# Fitting a nanobody to a WxcM-like protein

How can a binder cover a greasy surface without stranding the polar groups around it? This site on a WxcM-like domain-containing protein from Comamonas combines hydrophobic strands with loops bearing prolines and charged residues. Burying hydrocarbon is generally favorable, but a polar group that loses its water needs another partner.

All structures and binding outcomes here are computed predictions, with no laboratory measurement behind them.

Target sequence: MDPLLLSCGAIVYPSKVIPHAKGNILHGLKRSSPGYIDFGEAYFSMVSCGEVKGWKKHLRMSMNLLVPIGSICFHLEAEDGSSAEKVVLGENHYQRLFVPPGVWMAFEGVGQSTNLLLNIASIEHDPTESVTREFSR

Starting nanobody: QVQLQESGGGLVQAGGSLRLSCAASGSDLSTYRVGWYRQAPGKQRELVAVIIRDVPVYADSVKGRFTISRDNAKNTVYLQMDSLRPEDTAVYYCNAFDLIDTGEAYWGQGTQVTVSS

Each mutant is made from, and compared with, the best design so far, called the incumbent. Replacements are always in the binder.

## The CDR2 edge and CDR3

What does A59P do, where the binder's alanine only grazes target L5?

Result: It is predicted to be strongly deleterious, and the starting design remains the incumbent. The mutant has no reliable docked position. With so little direct contact at stake, proline's backbone constraints are a likely cause.

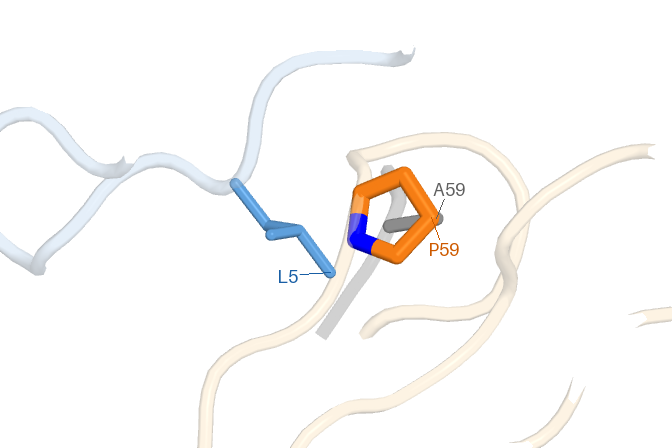
A59P near target L5, with the old side chain gray, the new one orange and target residues blue. Each close-up shows one of several predicted models, with close polar atoms joined by dashes; a bond that most other predictions lack is treated as absent in the text.

Binder L99 rests against target I37 and P101; how does L99Y fare?

Result: A strongly deleterious effect is predicted, so leucine stays. The binding arrangement becomes uncertain, perhaps because a broad ring with a hydroxyl fits this nonpolar patch poorly.

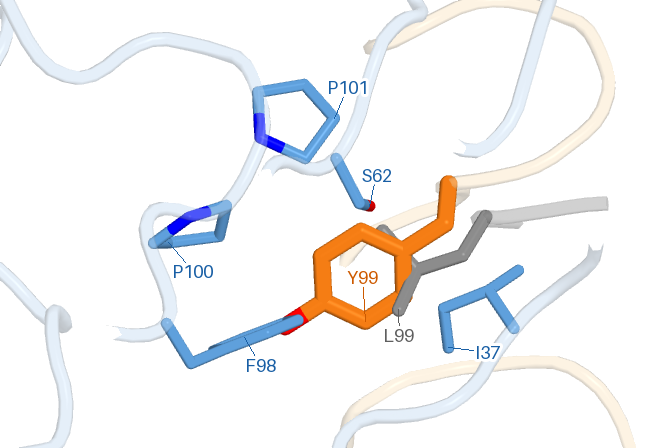
L99Y with target I37, S62, F98, P100 and P101.

What about A59L+L99R, which changes both the light touch on target L5 and the contact with target I37 and P101?

Result: The pair is predicted to be strongly deleterious and is dropped. No dependable complex emerges. Arginine may put charge against hydrocarbon, but neither replacement is tested alone.

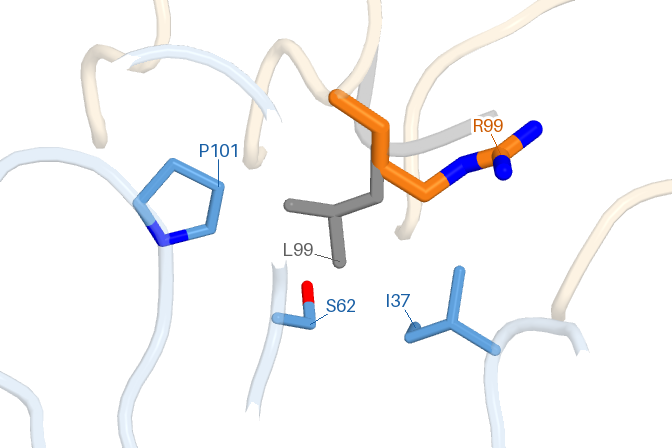
L99R with target I37, S62 and P101.

How does F97G+L99I fare, when both original side chains meet target P101 and the leucine also meets target I37?

Result: This mutant is also predicted to be strongly deleterious, leaving the incumbent unchanged. Its placement is unresolved. Glycine removes a ring and isoleucine moves a branch toward the backbone, and either could spoil the fit.

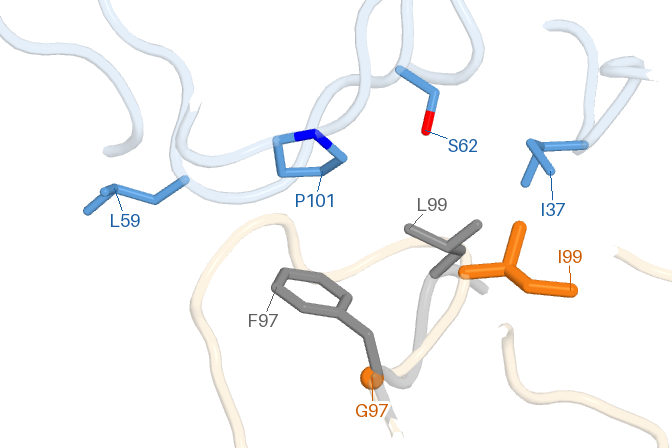
F97G+L99I laid onto the earlier design's pose, with target I37, L59, S62 and P101.

Binder D101 just brushes target R60; what follows from D101G?

Result: The replacement is predicted to be beneficial and enters the incumbent. Glycine makes no lasting target contact in this mutant, so contacts do not explain the gain. It may let CDR3 adopt a more relaxed shape.

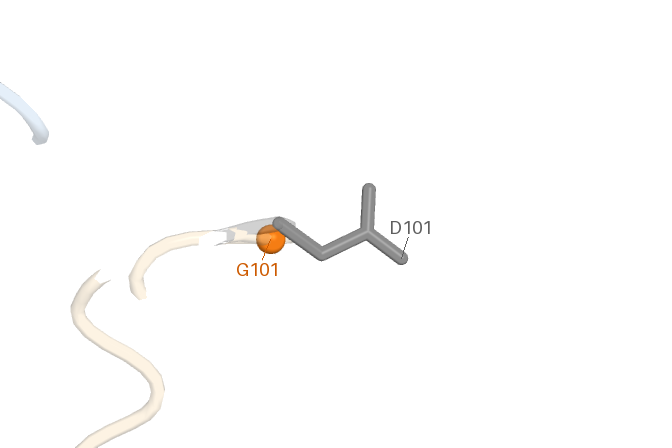
D101G, with no target residue close enough to be drawn.

## The hydrophobic strands and neighboring loops

What is the effect of V57M, where valine nestles against target P3, L5 and I11?

Result: Methionine is predicted to be strongly deleterious, and valine stays. The mutant cannot be placed with confidence, suggesting that this spot suits a compact, branched side chain better than a long, flexible one.

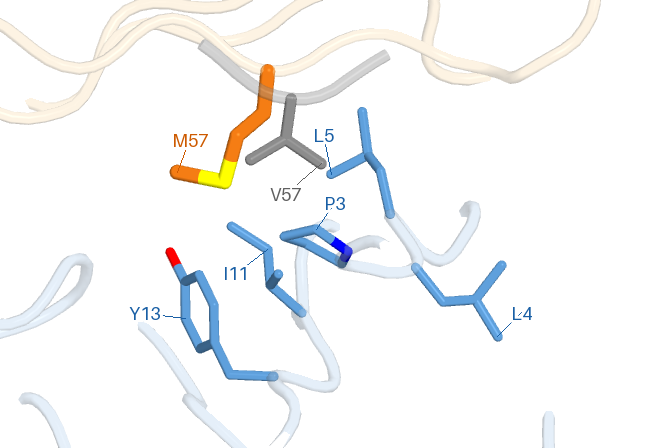
V57M with target P3, L4, L5, I11 and Y13.

Binder G103 skims target L59 and R60; what does G103A change?

Result: The change is predicted to be neutral and is not kept. Alanine does settle against target R60, but the added contact brings no evident net gain.

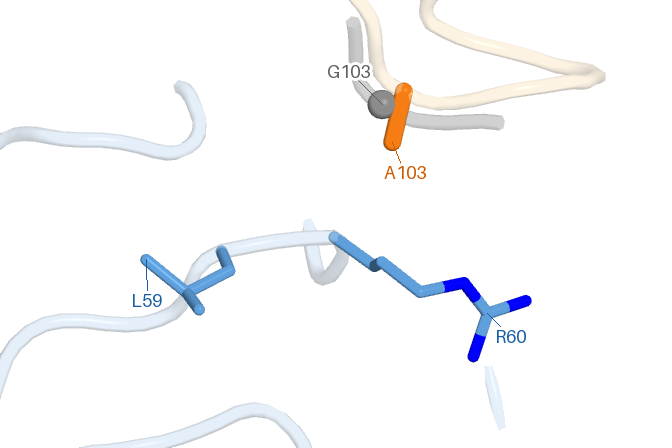
G103A with target L59 and R60.

How does A59D fare at the alanine's marginal contact with target L5?

Result: It is predicted to be deleterious, so alanine remains. Aspartate still makes only glancing contact with target L5, and probably adds bulk and charge with nothing to repay them.

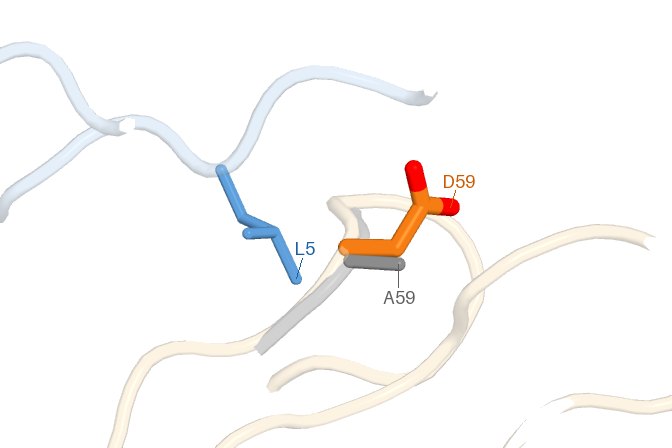
A59D beside target L5.

Binder R53 hydrogen-bonds to the backbone of target Y36 and I37; what happens with R53Q?

Result: Predicted to be strongly deleterious, this replacement is rejected. The hydrogen bonds disappear, leaving a faint contact with target Y36. Glutamine can donate hydrogen bonds too, but it likely lacks the reach and positive charge that suit arginine to backbone carbonyls.

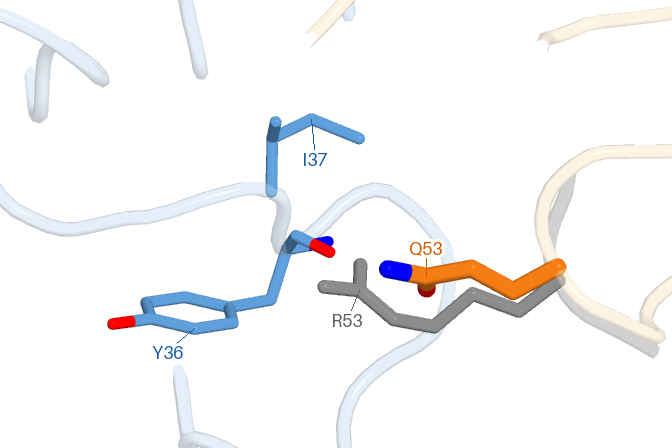
R53Q with target Y36 and I37.

What does I52S do, where isoleucine lies against target F98?

Result: Serine is predicted to be strongly deleterious, and the incumbent stands. No convincing binding position is found. A small polar side chain probably cannot cover the aromatic ring as isoleucine does.

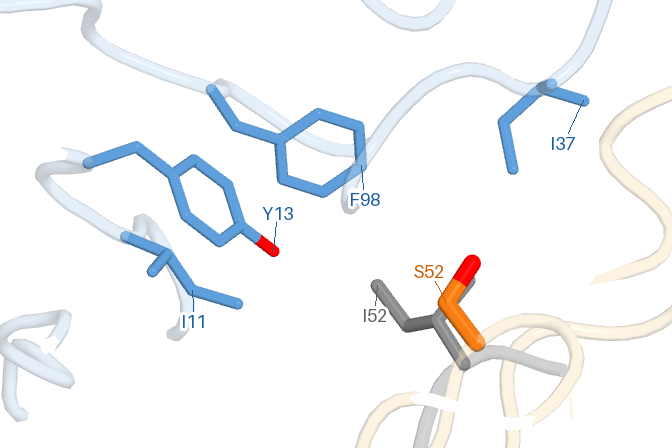
I52S with target I11, Y13, I37 and F98.

What comes of A59I, again at the alanine that scarcely reaches target L5?

Result: A deleterious effect is predicted, and alanine is kept. Isoleucine makes fuller contact with target L5, so contacts alone do not explain the loss. Taken together, the mutants at binder position 59 suggest that the local structure prefers a small residue with an ordinary backbone.

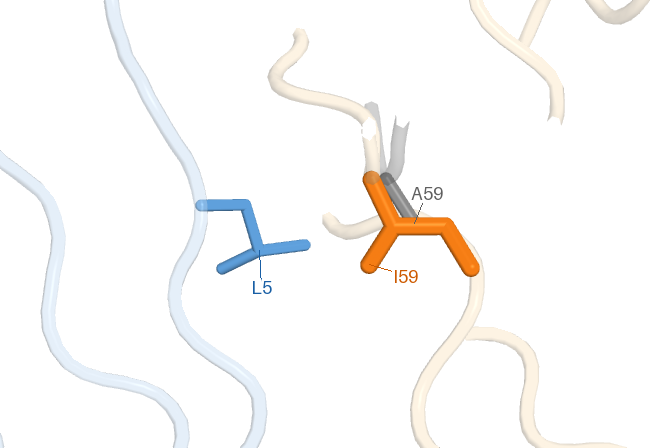
A59I beside target L5.

How does I52L+G103A fare, changing the isoleucine on target F98 and the glycine that skims target L59 and R60?

Result: The combination is predicted to be deleterious and is set aside. Leucine still meets target F98, and alanine leans on target R60. Since G103A alone is neutral, I52L is the likely cause, implying that shape matters here as well as hydrophobicity.

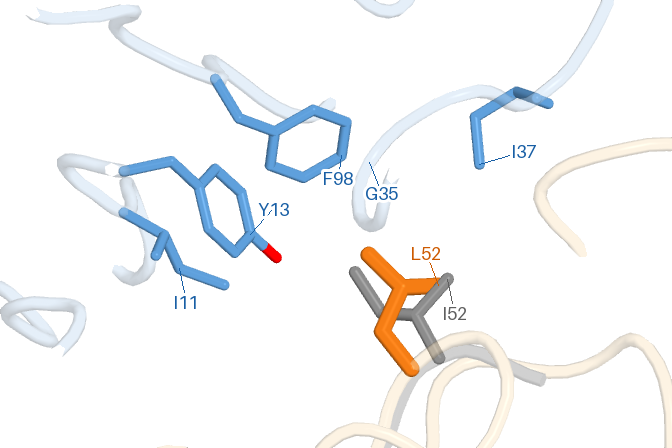
I52L with target I11, Y13, G35, I37 and F98.

Binder V50 sits against target L5; what is the effect of V50E?

Result: Glutamate is predicted to be strongly deleterious, so valine stays. The modelled complex becomes unreliable, plausibly because burying a carboxylate against leucine strips away its water without supplying a partner.

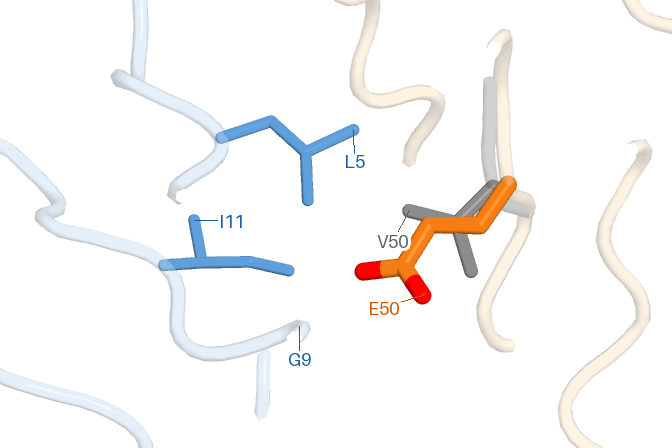
V50E laid onto the earlier design's pose, with target L5, G9 and I11.

## The target's charged and proline-bearing loops

What happens with T102W, where threonine lightly touches target R60?

Result: The mutant is predicted to be strongly deleterious and is discarded. Tryptophan does lie against target R60, so the contacts leave the loss unexplained. Its bulk may disturb the conformation of CDR3.

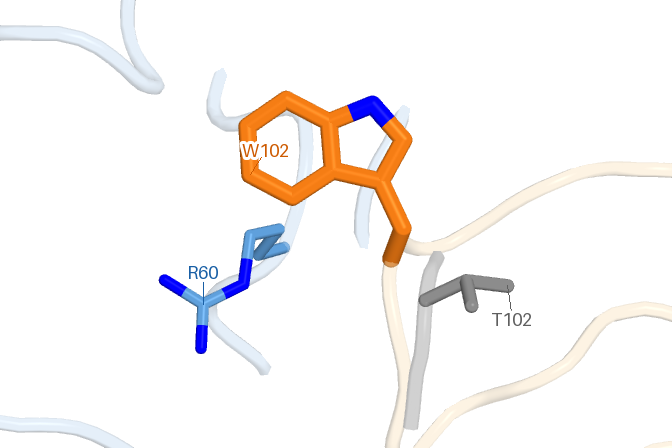
T102W beside target R60.

Binder F97 presses against target P101; what does F97R do?

Result: Arginine is predicted to be strongly beneficial and joins D101G in the incumbent. It keeps the contact with target P101, hydrogen-bonds to that residue's backbone and forms a salt bridge with target E79. Its hydrocarbon stem apparently takes over the ring's role while its charged tip finds polar partners.

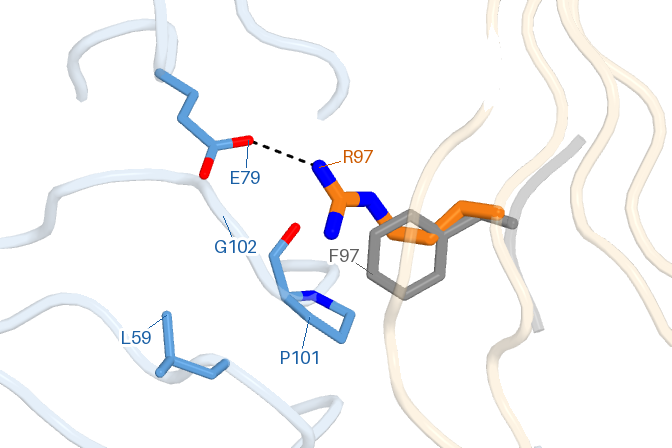
F97R with target L59, E79, P101 and G102.

How does R33M+V55S fare, when the CDR1 arginine only brushes target G9 and P100 and the CDR2 valine rests on target P34?

Result: Together they are predicted to be beneficial, and both are kept. Methionine fits against target P100, while serine maintains the contact with target P34. An uncharged neighbor may suit that first proline better, but the gain cannot be assigned to either replacement alone.

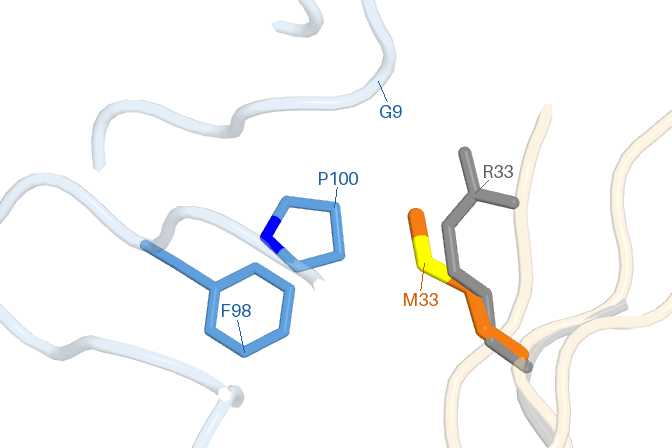
R33M with target G9, F98 and P100.

## The whole interface

The best design of the series carries R33M+V55S+F97R+D101G. It is predicted to be far better than the start, and its interface is modelled with confidence. In this complex, the backbone of binder G101 also hydrogen-bonds to target R60.

Final nanobody: QVQLQESGGGLVQAGGSLRLSCAASGSDLSTYMVGWYRQAPGKQRELVAVIIRDSPVYADSVKGRFTISRDNAKNTVYLQMDSLRPEDTAVYYCNARDLIGTGEAYWGQGTQVTVSS

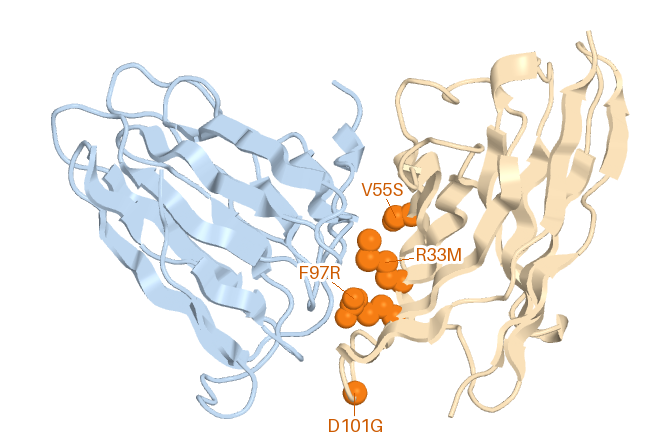
The final complex, with the target pale blue, the binder pale orange and side chains that differ from the start as orange spheres.

The predictions favor a closely fitted aliphatic center. Binder L47, V50 and V57 gather on target L5, binder I52 covers target F98, and binder L99 meets target I37 and P101. Around this center they favor arginines with definite partners: binder R53 for the backbone of target Y36 and I37, and binder R97 for target E79 and the P101 backbone. Small residues suit binder positions 59 (alanine) and 101 (glycine), while binder M33 and S55 are supported only as a pair.

On the binder, the predictions argue against negative charge at 50, serine or altered branching at 52, glutamine at 53, a longer chain at 57, proline or added bulk at 59, and large aromatic rings at 99 or 102. Extra contact alone is a poor guide, since this target appears to reward side chains whose shape and chemistry both match the surface beneath them.